# Antibody Fv variants against a bacterial DNA-binding protein

Target, a bacterial DNA-binding protein: MPGKATNDLPGGLSQPALRALTGAGITRLEDLTRFSETEIKQLHGIGPNALQKLKAALEEKGLSYAEKKSGK

Starting Fv, each chain numbered sequentially: VH: QVQLVQSGAEVKKPGASVKVSCKASGYTFTDYEISWVRQAPGQGIEWMGWIIPREDFTNYAQKVQGRVTMTTDRSTSTAYMDLRSLRSDDTAVYYCARLGYEIPIYGREYEGPDVWGQGTTVTVSS VL: DVVMTQSPLSLPVTLGQPASISCRSSQSLLHYDGINYLNWFQQRPGQSPRRLIYKASNRASGVPDRFSGSGSGTDFTLKISRVEAEDVGFYYCMQDLQLPYTFGGGTKVEIK

This is the structural model for those sequences.
């Protein structure tokens, strides 16, 4: 089992964005896969620039957000 | 009341290490980041790094990267800053500070006072 | 790094008169959430810094209402409406939008 995760979030995130992510328990890119993009977008401090950086980082690692809560 | 109480003054020789403590009281220690800054004599304030105690998540200023370690002990609500390989230009007053935000994801409107420790003078001289 | 420039560096004032301190940042401190991540601190002689203003214009708890902050983006001002003897000391602006956190060089307020 991996130990405490190293920080692999993309550089250049603002402190409000970083605080929003860490407050939701997101300290690694892998943690984002537990959330939909819509849930991340709703976090206070996450703006379009942060969303773009997170999306690019996820794609580079072959990861994706969780599926939206729809499809009833 | 919110307080940050730091350890006492230190006199060190070049090449030594110093570990400054910062004991927090009056709030939930794991809800706030702790920053460390320093102020050299007659100079401005320089940020050294921060730690988020809940996550043990740290970020260090580039100038001190590789020489500094910031840790916490949640059982005593105490933050520590360990600066190694001291040089004479590390002579400064070192402060811990709590920044006064709560992360808004939890839907709380929370405005705690921003609190600084009383400072710890570190003198590095041969 | 975000460079924070304060003026004036020294501000002699007469008791009971207003004082104004300017802070300019090299990058906008206005975030997408509509908040300016700009703080003002007071450091009295021989003491640790004390927060006066956060989010550019909000007074911290226990700060007298003669202190006010204003501005947005890159230009910010701290005003003291009537200077009192206890207001002597250094004043610093600080941004907490991006790492590293950076401080202005300080403004020394003194009674002339």
């Amino acid at each position: 089992m991996p130990g405490k995760a190293t920080n692999d979030l993309p550089g250049g995130l603002s402190q409000p964005a970083l605080r929003a992510l860490t407050g939701a328990g997101i300290t690694r890119l892998e943690d984002l896969t537990r959330f939909s993009e819509t849930e991340i977008k709703q976090l206070h401090g996450i703006g379009p620039n942060a969303l773009q950086k997170l999306k690019a980082a996820l794609e580079e690692k072959g990861l994706s957000y969780a599926e939206k809560k729809s499809g009833k | 009341q919110v307080q940050l109480v730091q350890s006492g003054a230190e006199v060190k020789k070049p090449g030594a290490s110093v570990k400054v403590s910062c004991k927090a009281s009056g709030y939930t220690f794991t809800d706030y980041e702790i920053s460390w800054v320093r102020q050299a004599p007659g100079q401005g304030i320089e940020w050294m790094g921060w730690i988020i105690p809940r996550e043990d998540f740290t970020n260090y200023a580039q100038k001190v990267q590789g020489r500094v370690t910031m840790t916490t002990d949640r059982s005593t609500s105490t933050a520590y800053m360990d600066l190694r390989s001291l040089r004479s230009d590390d002579t400064a007053v070192y402060y811990c500070a709590r920044l006064g935000y709560e992360i808004p994801i939890y839907g709380r409107e929370y405005e705690g006072p921003d609190v600084w420790g009383q400072g710890t003078t570190v003198t590095v001289s041969s | 790094d975000v460079v924070m420039t304060q003026s004036p560096l020294s501000l002699p004032v007469t008791l009971g008169q207003p004082a104004s301190i300017s802070c300019r940042s090299s990058q906008s401190l206005l975030h997408y959430d509509g908040i300016n991540y700009l703080n003002w601190f007071q450091q009295r002689p021989g003491q640790s810094p004390r927060r006066l203003i956060y989010k550019a214009s909000n007074r911290a708890s226990g700060v007298p209402d003669r202190f006010s902050g204003s501005g947005s983006g890159t230009d910010f001002t701290l005003k003291i409406s009537r200077v009192e003897a206890e207001d002597v000391g250094f004043y610093y602006c600080m941004q907490d939008l991006q790492l590293p956190y950076t401080f202005g060089g300080g403004t020394k307020v003194e009674i002339k």

All structures and binding outcomes here are computed predictions, with no experimental measurements behind them.

## Mutant 1

Heavy Tyr101 to Asp and heavy Ile103 to Val were combined in CDR-H3 of the starting design, the first incumbent, whose placement on the target was uncertain. Binding was predicted to be poorer. The mutant also docked unreliably, so contacts offered no explanation.

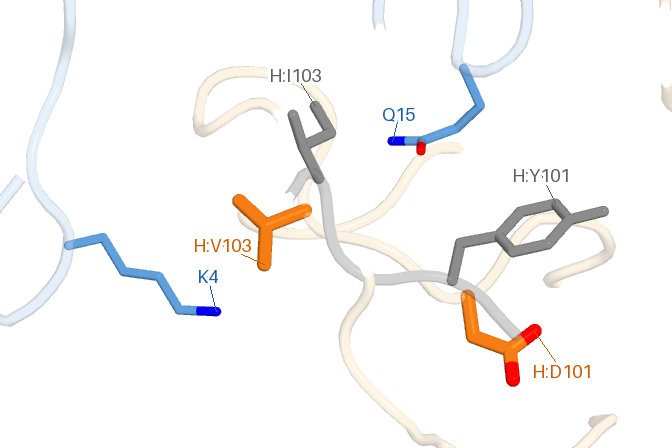
Heavy Tyr101 to Asp and Ile103 to Val near target Lys4 and Gln15, old binder overlaid on the new pose, with old side chains gray, new ones orange and target residues blue. Dashes in these pictures mark polar contacts in a single prediction; the discussion ignores those that don't recur across predictions.

## Mutant 2

Light Tyr32 and Tyr37, in CDR-L1 and without assignable contacts, both became Trp. Versus the incumbent, the mutant bound worse in the model. The larger rings brought no settled pose.

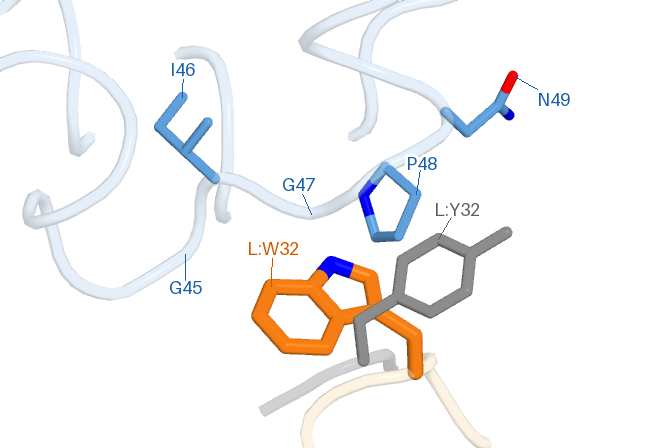
Light Tyr32 to Trp beside target Gly45 through Asn49.

## Mutant 3

Light Tyr37 to Ala was paired with light Leu97 to Gly in CDR-L3, neither site having defined contacts. The modelled variant appeared to be a weaker binder. Its placement remained unresolved.

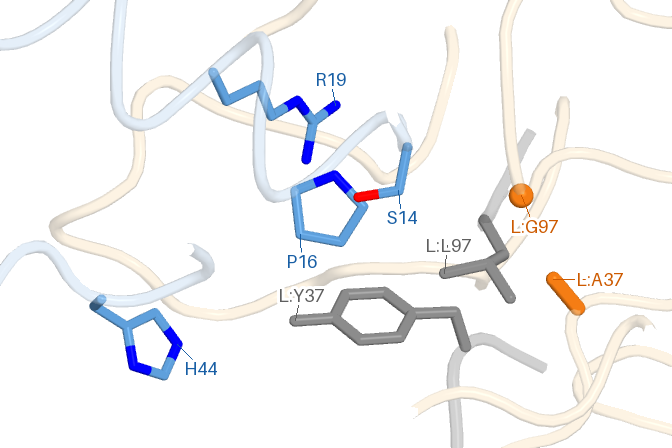
Light Leu97 to Gly and Tyr37 to Ala near target Ser14, Pro16, Arg19 and His44.

## Mutant 4

Light Tyr37 alone was changed to Lys. Against the incumbent, this conferred diminished predicted binding. No dependable pose emerged, but all three mutants lacking Tyr37 had fared worse, suggesting that tyrosine suited the site.

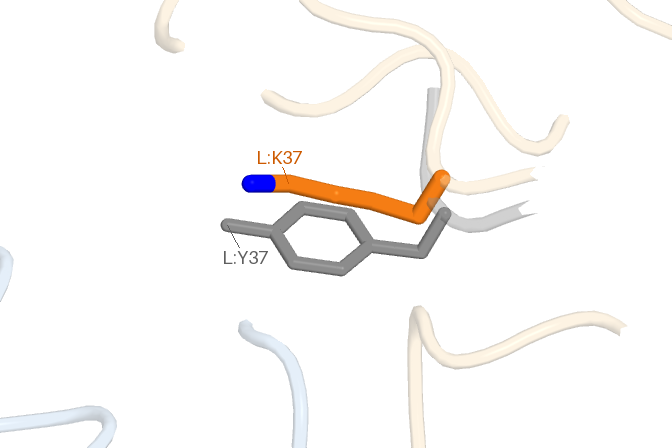
Light Tyr37 to Lys, old binder overlaid on the new pose, with no target residue within drawing range.

## Mutant 5

Heavy Glu55 in CDR-H2, with no established partner, became Phe. Modelling suggested that the binder gained affinity, and it became the incumbent. The complex now had a defined pose, with Phe55 against target Thr22, Gly25 and Thr27. Threonine methyl groups and an exposed glycine backbone probably suited a flat ring better than a carboxylate, which is costly to bury.

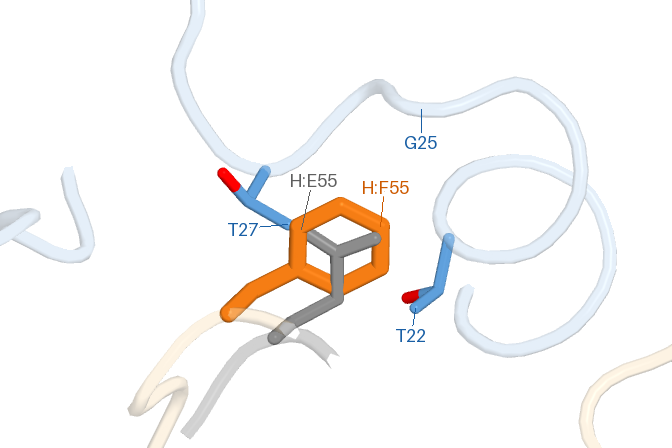
Heavy Glu55 to Phe with target Thr22, Gly25 and Thr27.

## Mutant 6

Heavy Glu33 to Leu, in CDR-H1, accompanied heavy Tyr101 to Trp. Glu33 had formed a salt bridge with target Arg19, against which Tyr101 packed. Binding was expected to be poorer, and the pose became uncertain. Losing the charge pair was a plausible cause, although the bulkier Trp could have contributed.

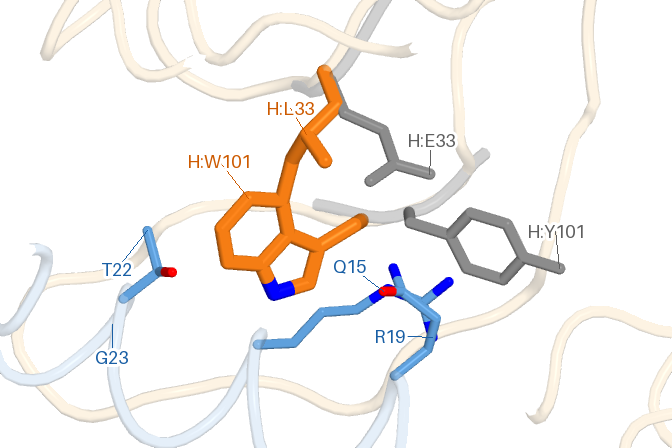
Heavy Tyr101 to Trp and Glu33 to Leu, overlaid on the earlier pose, near target Gln15, Arg19, Thr22 and Gly23.

## Mutant 7

Heavy Ile103, which rested on target Thr22, became Pro. The mutant was predicted to bind about as well as the incumbent, which was retained. Pro103 made no lasting contact, implying that the isoleucine's packing was dispensable.

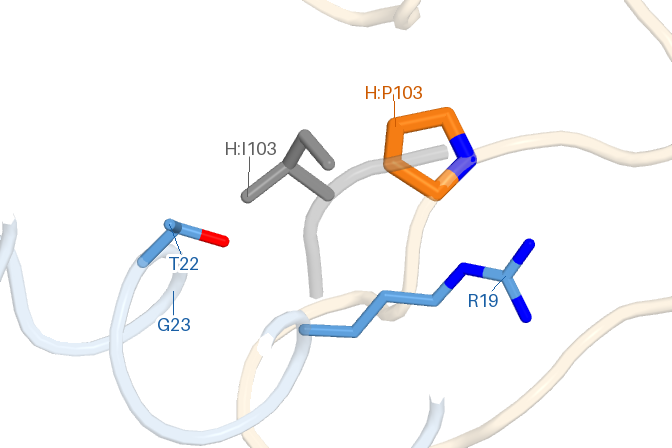
Heavy Ile103 to Pro near target Arg19, Thr22 and Gly23.

## Mutant 8

Heavy Glu111 to Asp, in CDR-H3, was combined with light Tyr101 to Leu, in CDR-L3. Glu111 had no persistent contact, whereas Tyr101 hydrogen-bonded to target Gln15 and Arg19 and packed on Gln15. The modelled variant appeared to be a stronger binder, and both replacements were carried forward.

Asp111 stayed out of steady contact and Leu101 only grazed Gln15. However, heavy Glu33 and Trp50 gained hydrogen bonds to Gln15, and light Tyr32 gained one to the target Gly45 backbone. The smaller leucine may have let Gln15 find better partners, but neither replacement was tested alone.

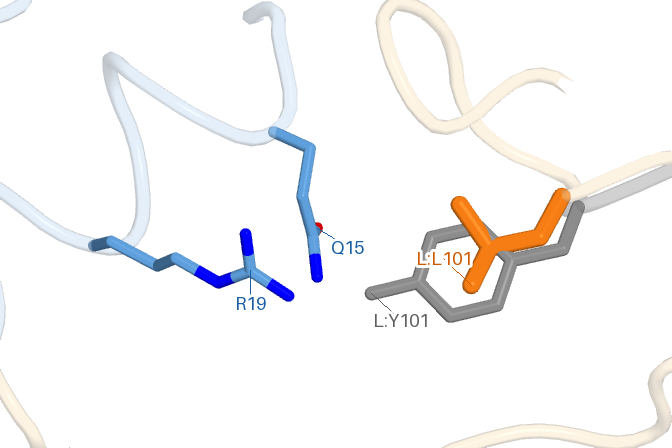
Light Tyr101 to Leu with target Gln15 and Arg19.

## Mutant 9

Heavy Tyr106, a CDR-H3 residue without stable target contact, became Glu. This conferred diminished predicted binding. Glu106 was equally unengaged, and although light Leu101 now packed on target Gln15, heavy Glu33 lost its bond to Gln15 and light Tyr32 released target Gly45. The effect was presumably indirect, perhaps through loop shape.

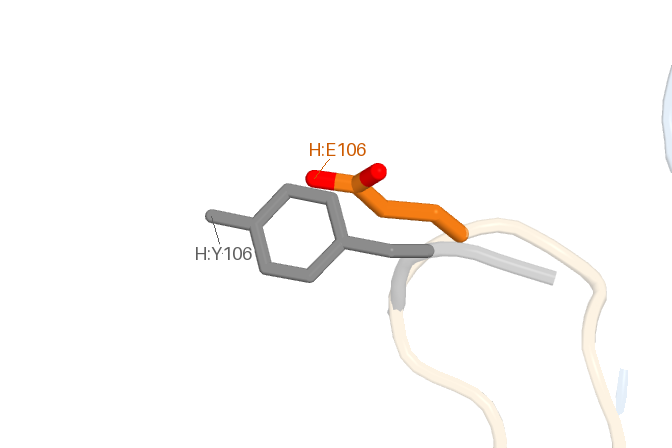
Heavy Tyr106 to Glu, with no target residue within drawing range.

## Mutant 10

Heavy Gly100 in CDR-H3, which made no consistent contact, became Ile. Modelling suggested a loss of affinity. Ile100 packed on target Gln15 and heavy Glu102 formed a salt bridge with target Arg19, but heavy Glu33 lost both partners and heavy Tyr101 left Arg19. The branched side chain apparently crowded a polar network worth more than the new contacts.

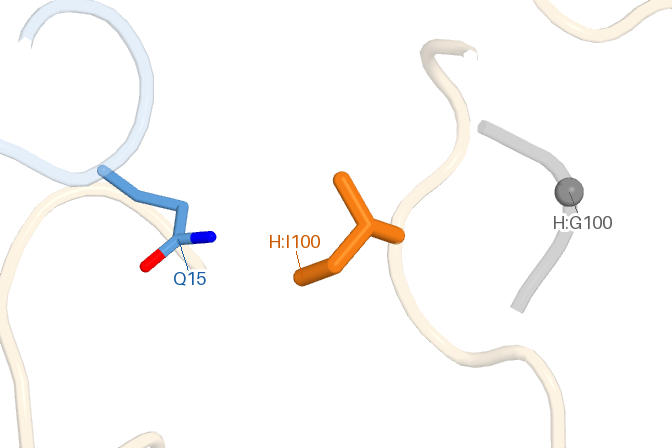
Heavy Gly100 to Ile near target Gln15, old binder overlaid on the new pose.

## Mutant 11

Heavy Ile105 in CDR-H3, lacking a steady target partner, was shortened to Val. Predicted binding was comparable, and the incumbent stood. Val105 also lacked a partner, consistent with a conservative change outside the main interface.

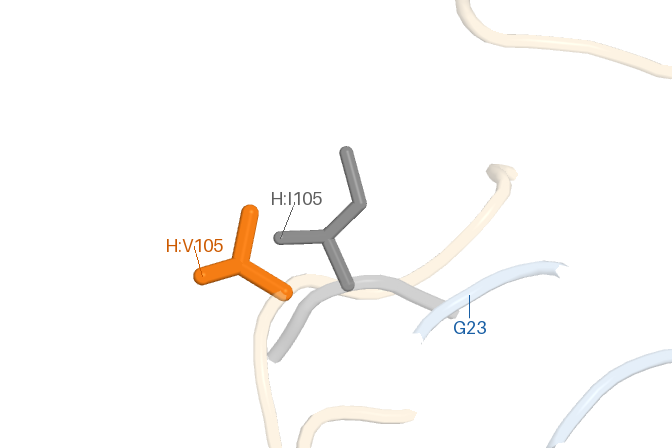
Heavy Ile105 to Val near target Gly23.

## Mutant 12

Heavy Thr58 to Gly, in CDR-H2, was paired with light Leu99 to Ser, in CDR-L3. Thr58 had no regular contact, while Leu99 packed on target Leu18. The mutant bound worse in the model.

Heavy Gly58 and Asp56 made backbone hydrogen bonds with target Thr6, amid new packing on target Gly3 and Ala5. Ser99 merely brushed target Gln15, which lost its contacts with heavy Glu33 and Trp50. Gains near the target's N-terminus seemingly could not offset losses on the helix.

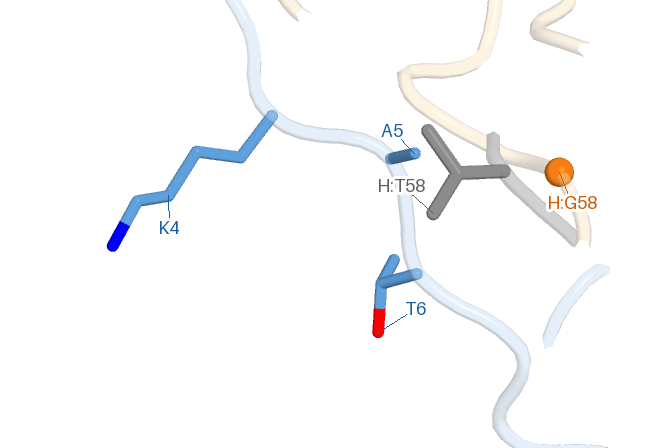
Heavy Thr58 to Gly beside target Lys4, Ala5 and Thr6.

## Mutant 13

Heavy Phe57 in CDR-H2, which lay against target Leu9, Thr22 and Thr27, became His. The modelled variant appeared to be a weaker binder. His57 kept only Thr27, although heavy Pro104 picked up target Ala20. The smaller, more polar ring probably covered this nonpolar patch less well.

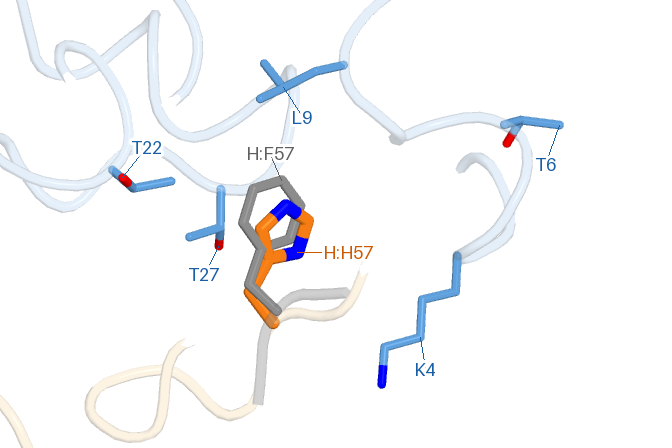
Heavy Phe57 to His with target Lys4, Thr6, Leu9, Thr22 and Thr27.

## Mutant 14

Heavy Glu33 to Lys was combined with heavy Pro104 to Trp in CDR-H3. Glu33 had engaged target Gln15 and Arg19, and Pro104 packed on Arg19. The pair sharply diminished predicted binding and left no reliable pose. Lysine could have repelled Arg19 and tryptophan could have distorted the loop, but their effects were not separated.

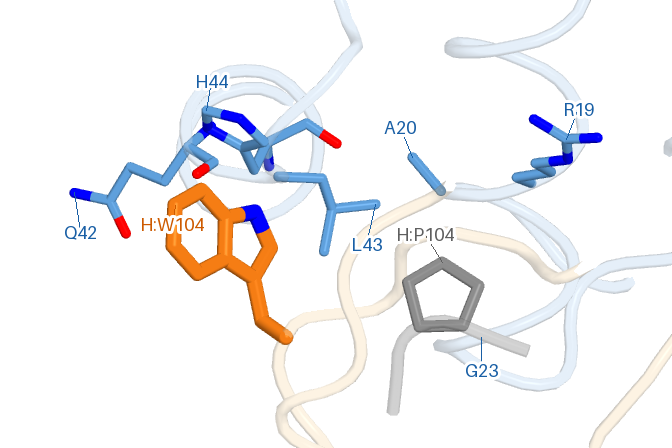
Heavy Pro104 to Trp, overlaid on the earlier pose, near target Arg19, Ala20, Gly23 and His44.

## Mutant 15

Heavy Tyr101, which packed on target Arg19, became Leu. Modelling suggested that affinity was retained, and the incumbent was kept. Leu101 scarcely reached Arg19, while heavy Pro104 gained a backbone hydrogen bond with target Gly23. The ring thus seemed inessential, making Glu33 the likelier source of the loss in mutant 6.

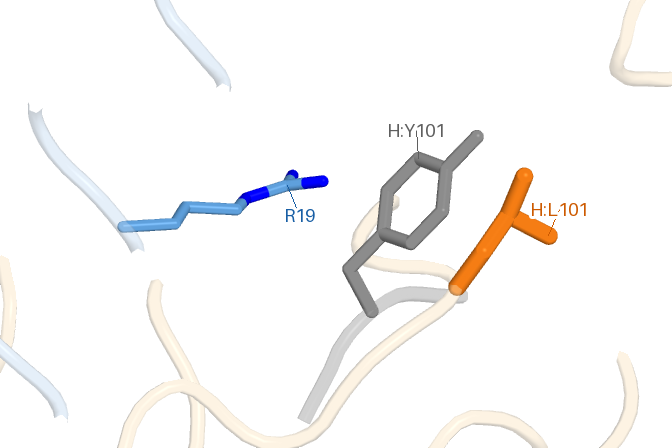
Heavy Tyr101 to Leu beside target Arg19.

## Mutant 16

Heavy Ile103 to Gln accompanied light His31 to Tyr in CDR-L1. The old residues packed on target Thr22 and Pro16, respectively. Binding was predicted to improve, and this mutant became the incumbent.

Tyr31 packed on target Ser14, Pro16 and Gly45, hydrogen-bonding to Ser14 and the Gly45 backbone. Gln103 held no steady contact, heavy Tyr101 left target Arg19, and light Leu101 settled on target Gln15. The longer tyrosine may have helped by bridging two target loops, though it was not tested alone.

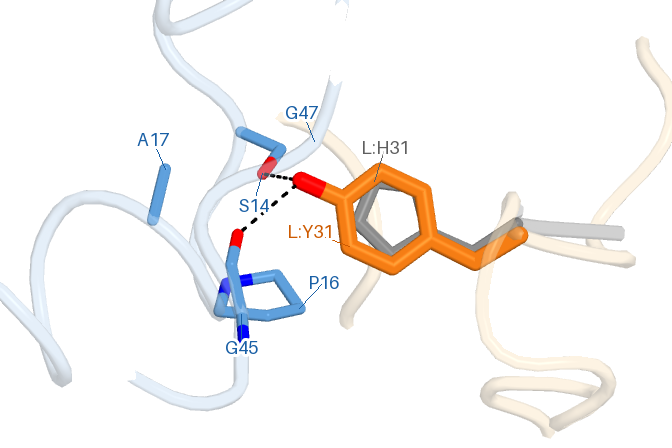
Light His31 to Tyr with target Ser14, Pro16, Ala17, Gly45 and Gly47.

## Mutant 17

Heavy Pro104 to Tyr was paired with light Tyr31 to Ser. Pro104 had rested on target Arg19, and Tyr31 spanned target Ser14, Pro16 and Gly45. The mutant bound far worse in the model and had no dependable pose. Serine was probably too short to span that site, but both mutants with an aromatic at heavy 104 fared very poorly, so either replacement could have been responsible.

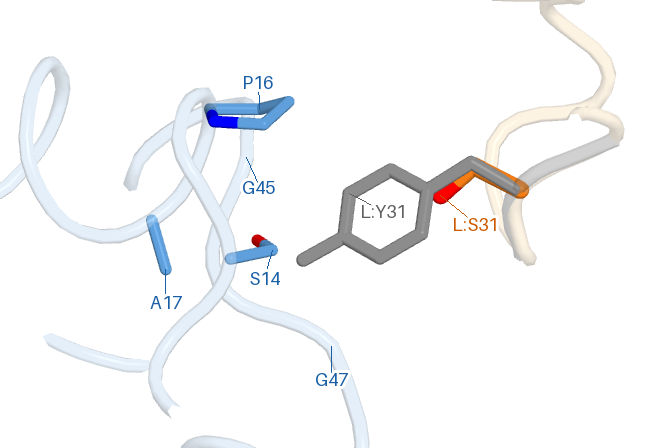
Light Tyr31 to Ser, overlaid on the earlier pose, near target Ser14, Pro16 and Gly45.

## Mutant 18

Heavy Ile105 to Thr and heavy Pro113 to Met altered two CDR-H3 positions without sustained target contact. The modelled variant appeared to be a weaker binder. Neither new residue engaged the target, and heavy Pro104 added packing on target Gly23, so the contacts did not account for the decline.

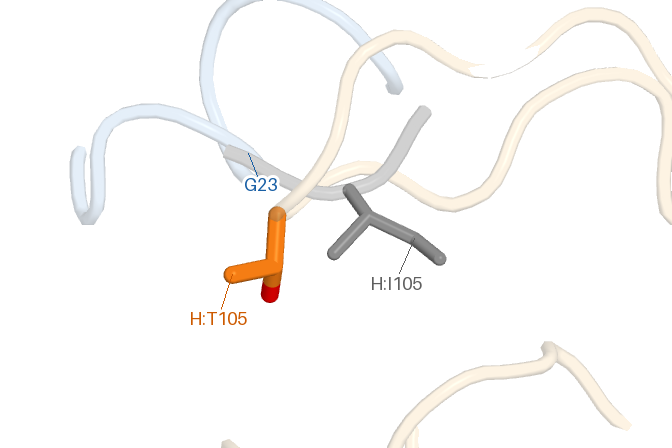
Heavy Ile105 to Thr near target Gly23.

## What the predictions favor

The best design was mutant 16, carrying heavy Phe55, Gln103 and Asp111 with light Tyr31 and Leu101. It had a confidently modelled interface and far better predicted binding than the start.

Final sequence: VH: QVQLVQSGAEVKKPGASVKVSCKASGYTFTDYEISWVRQAPGQGIEWMGWIIPRFDFTNYAQKVQGRVTMTTDRSTSTAYMDLRSLRSDDTAVYYCARLGYEQPIYGREYDGPDVWGQGTTVTVSS VL: DVVMTQSPLSLPVTLGQPASISCRSSQSLLYYDGINYLNWFQQRPGQSPRRLIYKASNRASGVPDRFSGSGSGTDFTLKISRVEAEDVGFYYCMQDLQLPLTFGGGTKVEIK

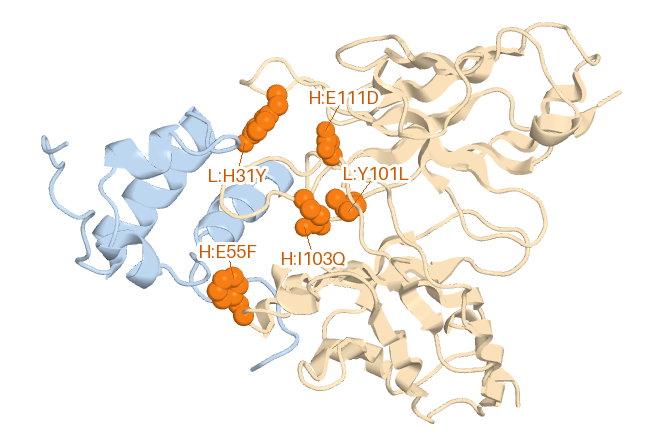
The final complex, target pale blue and binder pale orange, with side chains differing from the start as orange spheres.

At the target's Gln15 to Gly23 helix, the predictions favored an acidic heavy Glu33 and a hydrogen-bonding heavy Trp50. Both bonded to Gln15, and Glu33 shared Arg19 with light Asp96. Nonpolar packing surrounded this network: heavy Pro104 on Arg19, heavy Ile52 on Thr22, and light Tyr37, Leu97, Leu99 and Leu101 across Gln15, Pro16 and Leu18.

On one flank, the target's Thr22, Gly25 and Thr27 patch favored hydrophobic rings at heavy 55 and 57, the best-isolated preferences. On the other, the target's His44 to Gly47 loop suited tyrosines at light 31 and 32, which both packed and bonded to backbone, with light Asp33 bonding to His44.

The predictions disfavored bulk at heavy 100, Glu at heavy 55 or 106, His at heavy 57, and loss of light Tyr37. Paired replacements also cautioned against removing the heavy Glu33 charge, placing aromatics at heavy 104, or shrinking light 31 or 99. Added contacts brought no predicted benefit when the network around target Gln15 and Arg19 was disrupted.